# Side-chain changes in a minibinder against a polyketide cyclase

The target was a polyketide cyclase from Lactobacillaceae, possibly one domain of a larger protein.

Target sequence: MTKDFFTNTIATHATVATIKQILSNPQQLLRWDPEVSTVNNDANGFWLQRSGSALNQREHIAIGSQANQIFYRSTGGRIAYDLIFTLVAEDGQTVIQESFYLVGENRLKLPLTLLAPIAKHAFNINLTNLAQLAETSSFSEGGV

The site combined a largely hydrophobic helical stretch with neighbouring leucine-rich loops and a few basic residues. The binder had 63 residues and met this surface mainly through its second and third helices.

Starting binder: STMEELKRLAKEGRVDEFFKLAGEFIIMLFDKADSEGKLSPQEYRDYYEFYLIAIYLDENTSN

This is the structural model for those sequences.
Amino acid sequence: MTKDFFTNTIATHATVATIKQILSNPQQLLRWDPEVSTVNNDANGFWLQRSGSALNQREHIAIGSQANQIFYRSTGGRIAYDLIFTLVAEDGQTVIQESFYLVGENRLKLPLTLLAPIAKHAFNINLTNLAQLAETSSFSEGGV
Amino acid sequence: STMEELKRLAKEGRVDEFFKLAGEFIIMLFDKADSEGKLSPQEYRDYYEFYLIAIYLDENTSN
């Protein structure tokens, strides 16, 4: 396994199933990543576009899944990366681990070292939104 | 300047504002490096100093 660029972790009361459902549905990204303005599904994932200035103004996310993991592979932007969500049910809650890996060679004119803390912070905000959305979605399912 | 504002936000513990401005700053530096092929010596020093501040804040705050 290559070394991650950063990792974020959060615990939530939402189930693994609910979180996987949200992560596997590209349109849900609009509800938990506020920088994303459009999501256009295709056979293997989706294209996204951001509303403000960004390193990846547009990118394609290919979605993979196994057991307790959801994989996002980004291409088409300035930074290619893998984002792996690992979901572990533990003590009545789910722990979400979000691991970011740079993919391919650095084609940018600057070392990418600085990006780690910035991206980690931004992805942690989005991860918190994901956890909150998942809890709200689980609560709404409660009676049926 | 942007570096002065970033230092002030860090000193005042305004972490979310720091990282928001930091994101804008880093996008500008990468855009400039792409278009001009390099940064000035001062811009390279700012990039490194900013990185040290960002690491400190990431390690010493929670959000």
């Amino acid at each position: 396994m290559t070394k991650d660029f950063f990792t974020n972790t959060i615990a939530t009361h939402a189930t693994v199933a609910t979180i996987k459902q949200i992560l596997s549905n590209p349109q849900q990204l609009l509800r938990w990543d506020p920088e994303v303005s459009t999501v256009n599904n295709d056979a293997n994932g989706f294209w996204l576009q951001r509303s403000g200035s960004a390193l990846n103004q547009r990118e394609h996310i290919a979605i993979g899944s196994q057991a307790n993991q959801i994989f996002y592979r980004s291409t088409g932007g300035r930074i290619a990366y893998d984002l792996i969500f690992t979901l572990v049910a533990e003590d009545g809650q789910t722990v979400i681990q979000e691991s970011f890996y740079l993919v391919g060679e650095n084609r940018l004119k600057l070392p990418l070292t600085l990006l780690a803390p910035i991206a980690k912070h931004a992805f942690n905000i989005n991860l918190t939104n994901l956890a909150q959305l998942a809890e709200t979605s689980s609560f709404s399912e409660g009676g049926v | 300047s942007t570096m002065e504002e970033l230092k002030r936000l860090a000193k005042e513990g305004r972490v979310d504002e720091f990282f928001k401005l930091a994101g804008e700053f880093i996008i500008m530096l990468f855009d400039k490096a792409d278009s001009e092929g390099k940064l000035s010596p001062q811009e390279y020093r700012d990039y490194y100093e900013f990185y040290l501040i960002a690491i400190y804040l990431d390690e010493n705050t929670s959000n």

All structures and binding outcomes described here came from computation rather than measurement.

## Design 1: V15E + N63Q

Binder V15, in helix 2, grazed target H121, and the terminal N63 grazed target N124. The changes were predicted to be tolerated, with about the same binding as the start, and were not kept. Neither new residue made a steady contact, suggesting that these peripheral positions contributed little.

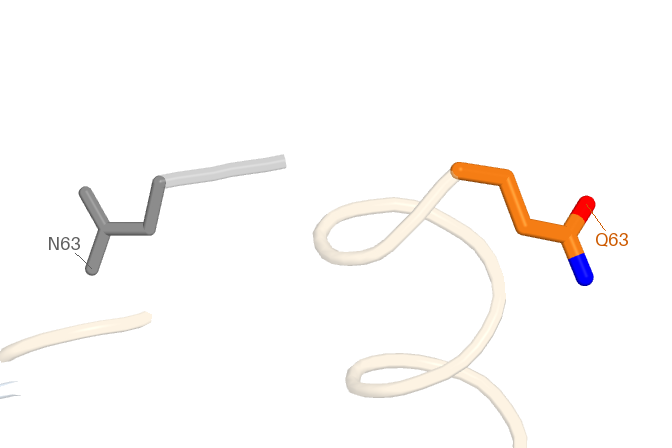
N63Q, with the old binder overlaid on the new pose, the old side chain gray and the new one orange; target residues, blue in close-ups, are too distant to appear. Only one of the repeated predictions is pictured each time, with dashes for its possible hydrogen bonds; a bond that most other predictions lack is treated as absent in the text.

## Design 2: I26M + I27H

In helix 2, binder I26 lay against target L114, L115 and I118, while I27 covered the target loop at S53, A54 and L55. The pair was predicted to impair binding relative to the start. The binder could not be placed reliably, leaving its new contacts unknown. Polar histidine may have fitted the loop less well than isoleucine.

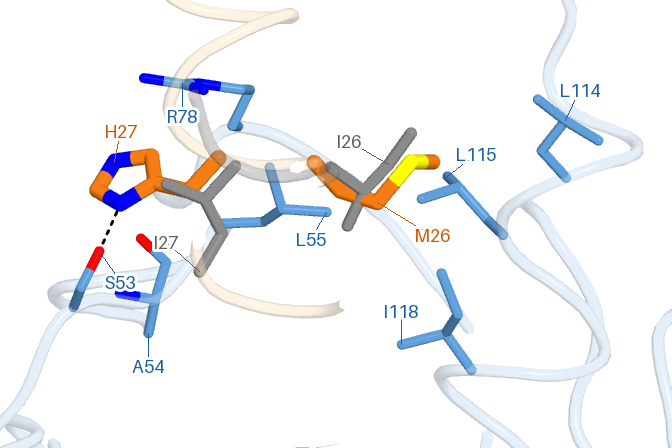
I27H and I26M with target S53, A54, L55, R78, L114, L115 and I118.

## Design 3: F19M + F30R

Binder F19, in helix 2, rested on target P117, I118 and H121. Farther along, F30 sat among target L55, L108, L110, L112 and L115. The predicted effect was strongly negative, and no dependable pose emerged. Burying arginine's charge among leucines was a plausible cost, although losing the ring at 19 may also have mattered.

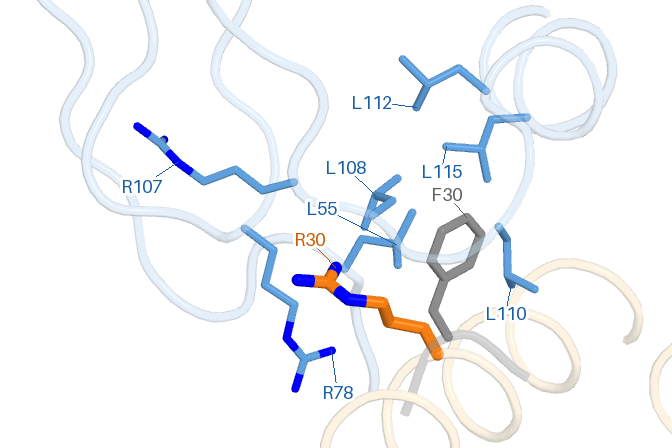
F30R with target L55, R78, L108, L110, L112 and L115.

## Design 4: I26M + F30V

Binder I26 faced L114, L115 and I118 on the target helix, and F30 occupied the adjacent leucine cluster. Replacing both was predicted to improve binding greatly, and this became the best design so far. M26 bridged target L55, L115 and I118, while V30 touched L55, L108 and L110. A compact valine may have let helix 2 settle more comfortably, but the two changes were not separated.

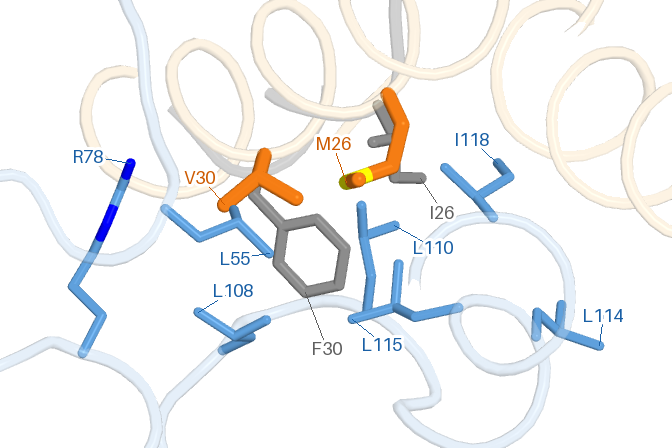
F30V and I26M with target L55, L108, L110, L114, L115 and I118.

## Design 5: F19Y + M26R

The ring of binder F19 lay by target I118 and H121, and M26 contacted L55, L115 and I118. Compared with design 4, the changes were predicted to be severely damaging. The pose was uncertain. Arginine probably suited the hydrophobic patch poorly, and the effect of tyrosine's hydroxyl remained unresolved.

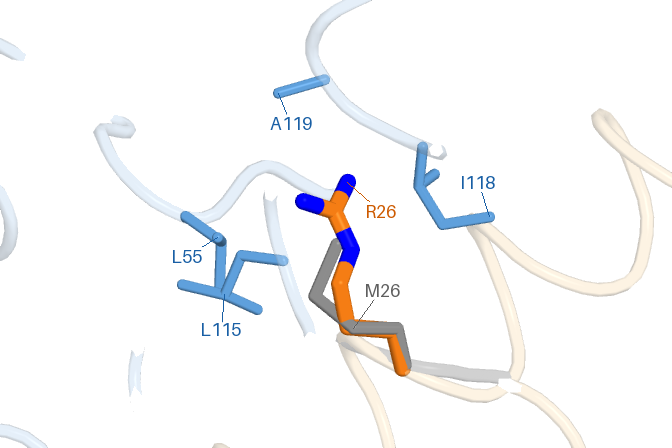
M26R with target L55, L115, I118 and A119.

## Design 6: F19E + A33M

Binder F19 leaned on the target helix, whereas A33, late in helix 2, only brushed target K109 and L110. This combination was predicted to impair binding sharply and gave no trustworthy pose. Possible causes were a carboxylate where an aromatic ring had packed, or too little room for methionine.

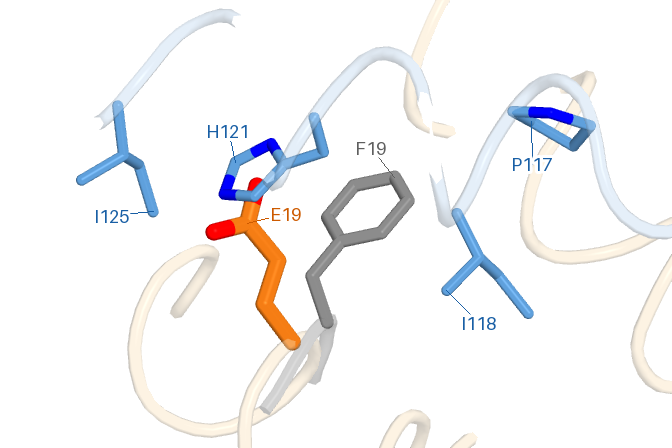
F19E, overlaid on the earlier design's pose, with target P117, I118, H121 and I125.

## Design 7: L29V + Y51F

Binder L29, in helix 2, skimmed target L110, and Y51, in helix 3, covered L114 and P117. Here the predicted effect was negative. V29 engaged target L110 and F51 added T113, but binder V30, L39 and Y44 all lost L110. Disturbed packing around that leucine may have outweighed the gains.

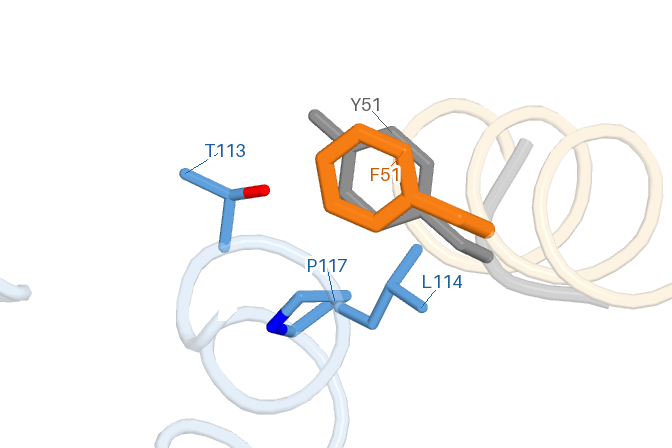
Y51F with target T113, L114 and P117.

## Design 8: A22S + A33P

Both alanines belonged to binder helix 2, with A22 against target I118 and A33 at the edge of K109 and L110. Their replacement was predicted to be highly damaging. S22 still met I118, while P33 had no stable contact. Binder M26 lost target L55, Y44 lost L110, and D34 lost its salt bridge to R78. Proline, which lacks a backbone hydrogen-bond donor, may have distorted the helix.

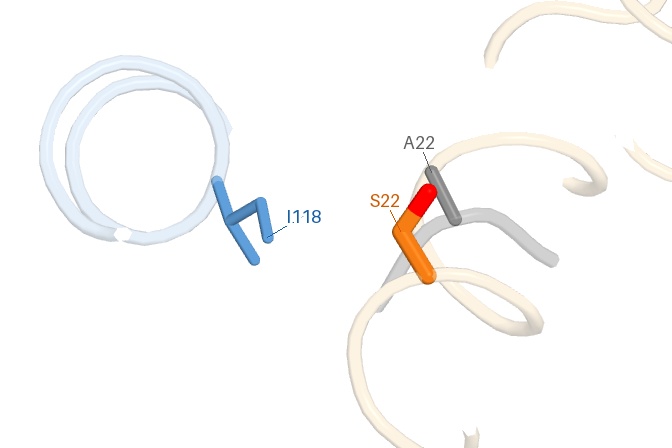
A22S with target I118.

## Design 9: D16V + V30L

Binder D16, in helix 2, hydrogen-bonded to target H121, and V30 nestled against L55, L108 and L110. A large negative effect was predicted. V16 made no steady contact, and L30 kept only L108 and L110. Binder M26 also lost target L55. The missing hydrogen bond and a poorer fit of the longer leucine were both plausible causes.

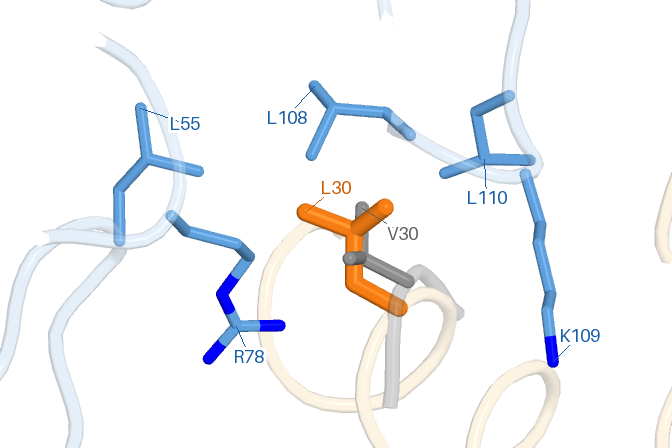
V30L with target L55, R78, L108, K109 and L110.

## Design 10: V15S + Y47W

Binder V15 scarcely reached target H121. In helix 3, Y47 contacted target L110, P111, L114 and L115 and hydrogen-bonded to the P111 backbone. The design was predicted to impair binding. S15 had no lasting contact, W47 met only L114 and I118, and binder Y51 gained target T113. The larger indole may not have fitted beside the target loop.

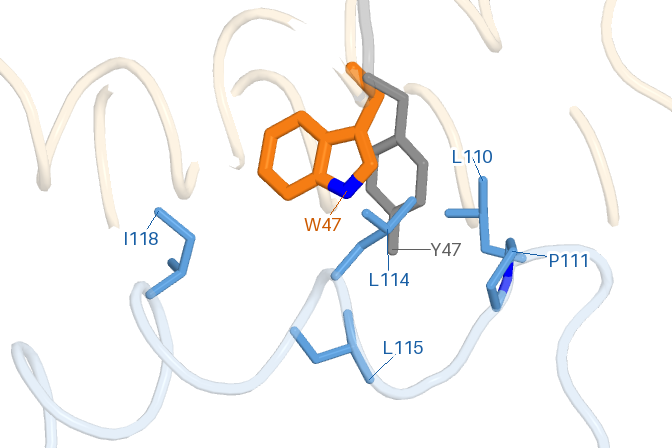
Y47W with target L110, P111, L114, L115 and I118.

## Design 11: Y47F + I55K

Binder Y47 sat among the target's leucines while bonding to the P111 backbone, and binder I55, also in helix 3, lay on target P117. The changes were predicted to be advantageous, so this replaced design 4 as the best design so far. F47 kept L110, L114 and L115 but gave up P111, and K55 only grazed P117.

The hydrogen bond thus appeared dispensable, perhaps because it did not repay the cost of removing water from the hydroxyl. Lysine at a partly exposed position could also have helped.

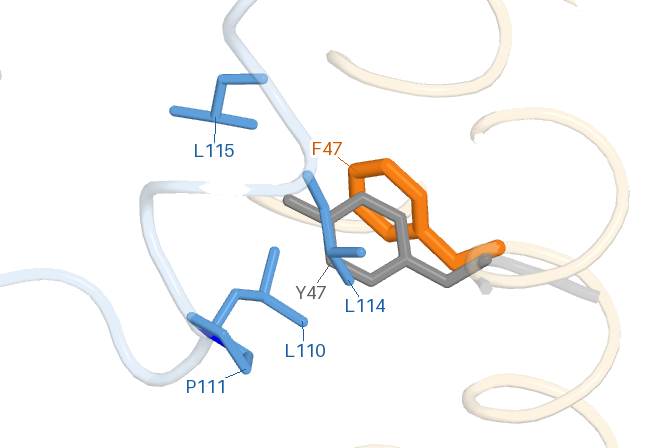
Y47F with target L110, P111, L114 and L115.

## Design 12: D34S + F47L

Binder D34, in helix 2, formed a salt bridge with target R78, and F47 spanned L110, L114 and L115. Against design 11, the predicted effect was negative. S34 merely brushed target K109, and L47 no longer reached L115. Either the lost charge pair or the reduced hydrophobic coverage could have been responsible.

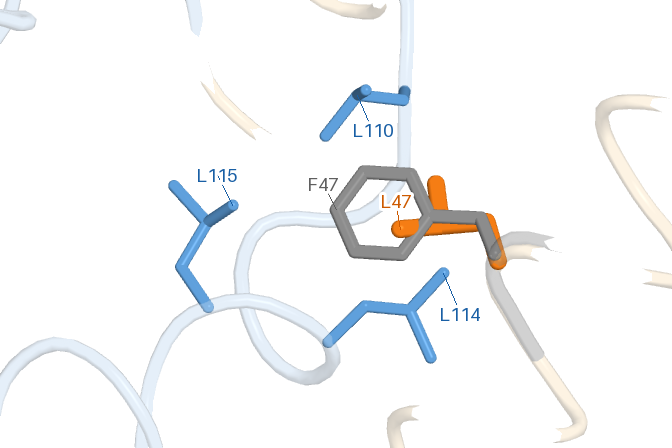
F47L with target L110, L114 and L115.

## Design 13: D16H + F19T

Binder D16 hydrogen-bonded to target H121, while F19 packed against I118 and H121. Changing them together was predicted to impair binding severely. H16 touched target I125, and T19 touched H121, A122 and I125. Binder V15 gained H121, but F50 lost I118. Contacts farther along the target helix apparently could not replace the hydrogen bond and aromatic packing.

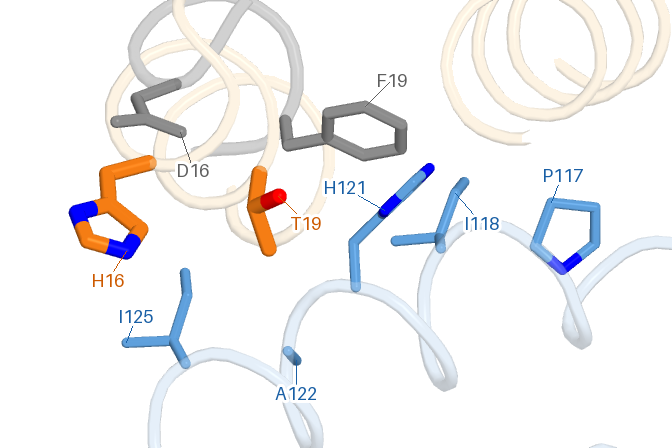
F19T and D16H with target P117, I118, H121, A122 and I125.

## Design 14: V30I + F47Y

Binder V30 adjoined target L55, L108 and L110, and F47 adjoined L110, L114 and L115. Adding a carbon to one and a hydroxyl to the other was predicted to be damaging. I30 retained valine's partners, though binder M26 lost target L55. Y47 regained P111 and its backbone hydrogen bond but lost L115. Crowding at 30 or burial of the hydroxyl may have carried the cost.

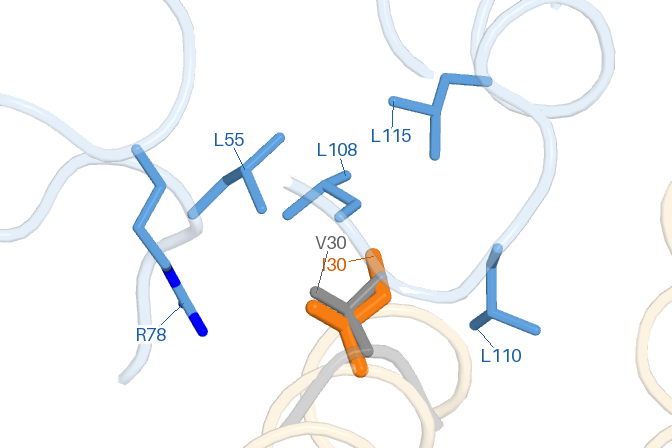
V30I with target L55, R78, L108, L110 and L115.

## Design 15: M26S + F50T

Binder M26 stretched across target L55, L115 and I118, and F50 met I118 from helix 3. The predicted effect was positive, making this the best design so far. S26 only skimmed L115 and I118, T50 hardly reached I118, and binder A33 gained packing against target L110. The contacts did not readily explain the gain, though less bulk may have eased the seating of the helices.

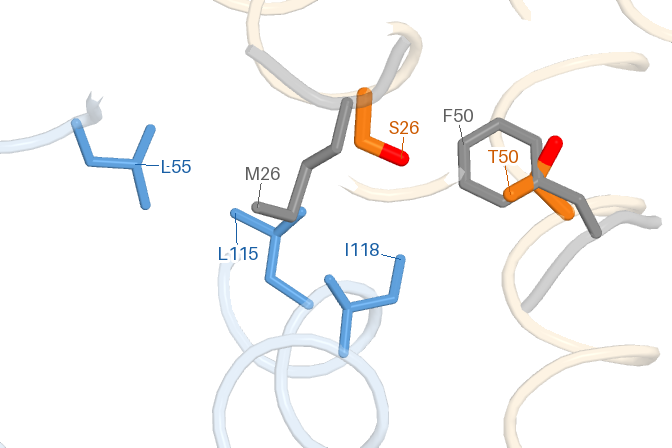
M26S and F50T with target L55, L115 and I118.

## Design 16: I27F + F47K

Binder I27 lay over target S53, A54 and L55, and F47 over L110, L114 and L115. Relative to design 15, the changes were predicted to impair binding. F27 kept the loop contacts, while K47 lost L115 and hydrogen-bonded to the L114 backbone. Binder Y51 gained target T113, but A22 lost I118 and A33 lost L110. A charge among leucines, or added bulk at 27, may have unsettled the interface.

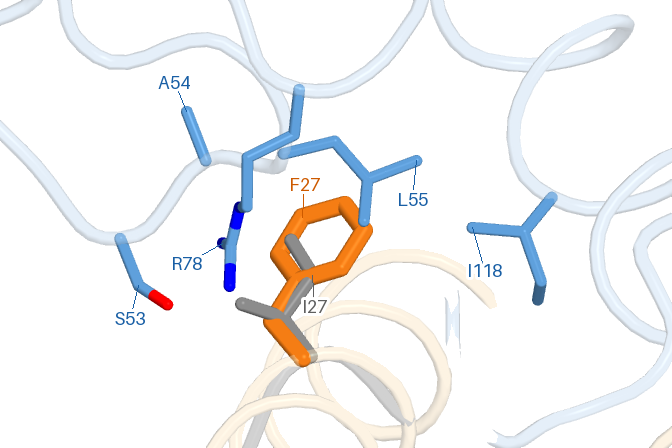
I27F with target S53, A54, L55, R78 and I118.

## Design 17: V15K + F47D

Binder V15 made marginal contact with target H121, whereas F47 pressed against L110, L114 and L115. The predicted effect was strongly negative. K15 packed against H121, but D47 barely reached L110 and L114. A short, charged side chain facing leucines was the likelier problem.

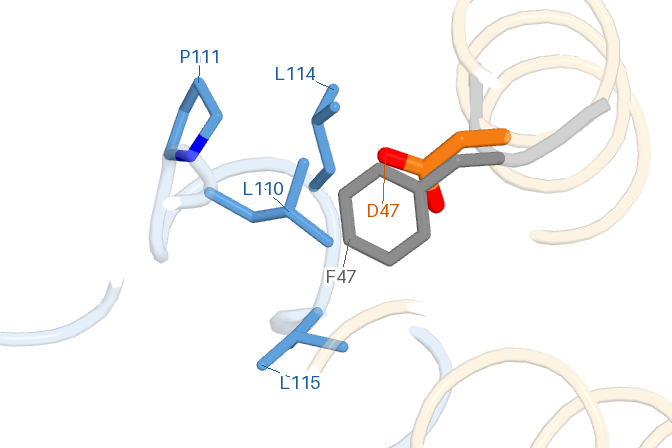
F47D with target L110, P111, L114 and L115.

## Design 18: V30F + D58W

Binder V30 touched target L55, L108 and L110, and D58, in helix 3, formed a salt bridge with K120. These changes were predicted to be damaging. F30 added target L112 and L115, binder F47 exchanged L115 for P111, and W58 lay against K120 without a charge pair. The ring at 30 may have displaced F47, and losing the salt bridge may also have hurt.

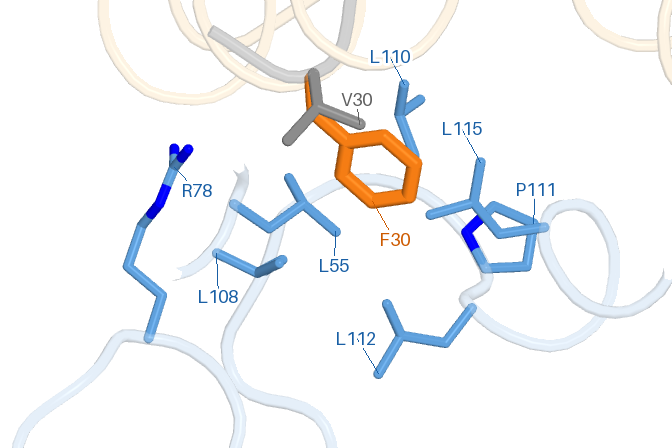
V30F with target L55, L108, L110, P111, L112 and L115.

## Design 19: I27W + D58W

Binder I27 covered target S53, A54 and L55, and D58 paired with K120. The two tryptophans were predicted to impair binding greatly. W27 extended to target L115 and I118. W58 contacted P117, K120, H121 and N124 and hydrogen-bonded to the P117 backbone. Binder V30 shifted from target L55 and L108 to R78 and L115, and A22 lost I118. The large rings probably forced a less favorable arrangement, which also lacked the K120 salt bridge.

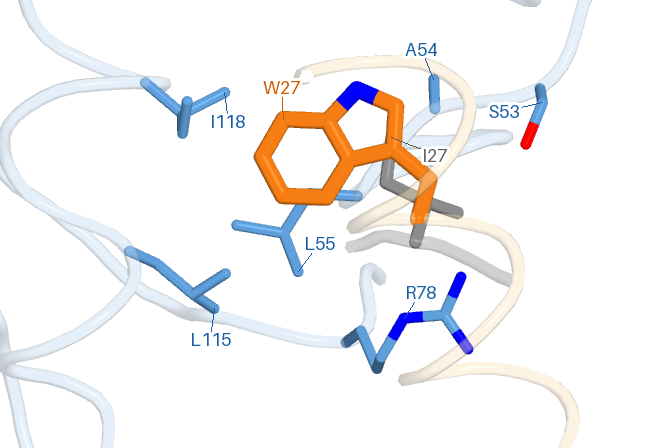
I27W with target S53, A54, L55, R78, L115 and I118.

## Final design: I26S + F30V + Y47F + F50T + I55K

Design 15 was the best overall. It had a confidently modelled interface and was predicted to bind far better than the start.

Final binder: STMEELKRLAKEGRVDEFFKLAGEFSIMLVDKADSEGKLSPQEYRDFYETYLIAKYLDENTSN

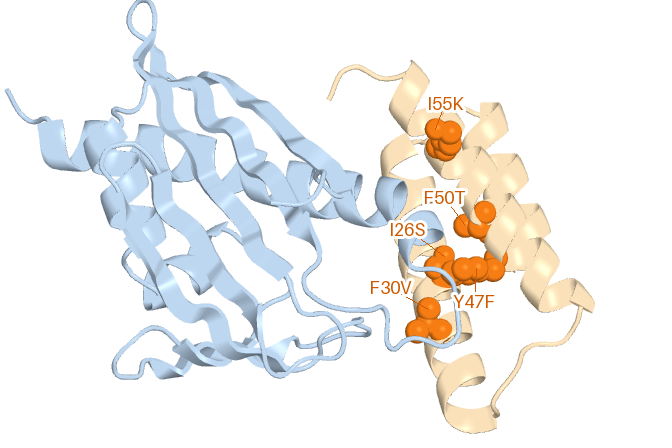
The final complex, with the target pale blue, the binder pale orange and side chains that differ from the start shown as orange spheres.

## What the predictions favored

The predictions favored hydrophobic side chains of well-matched size, flanked by polar contacts. Because all changes came in pairs, preferences at single positions remained inferences.

At the target's loops, the favored binder had isoleucine at 27 and a small, nonpolar valine at 30, with A33, L39 and Y44 gathered around target L110. Phenylalanine at 47 covered target L110, L114 and L115. Along the target helix, binder F19 and A22 met I118, Y48 and Y51 met L114, and Y51 and A54 met P117. Acidic binder residues supplied the polar contacts: D16 with target H121, D31 and D34 with R78, and D58 with K120. Small polar residues were accepted together at binder positions 26 and 50, as was lysine at 55.

The predictions argued against charges at binder positions 26, 30 and 47, against replacing F19 or the aspartates at 16, 34 and 58, and against proline within helix 2. They also disfavored rings at 27 and side chains larger than valine at 30, even when these touched more of the target.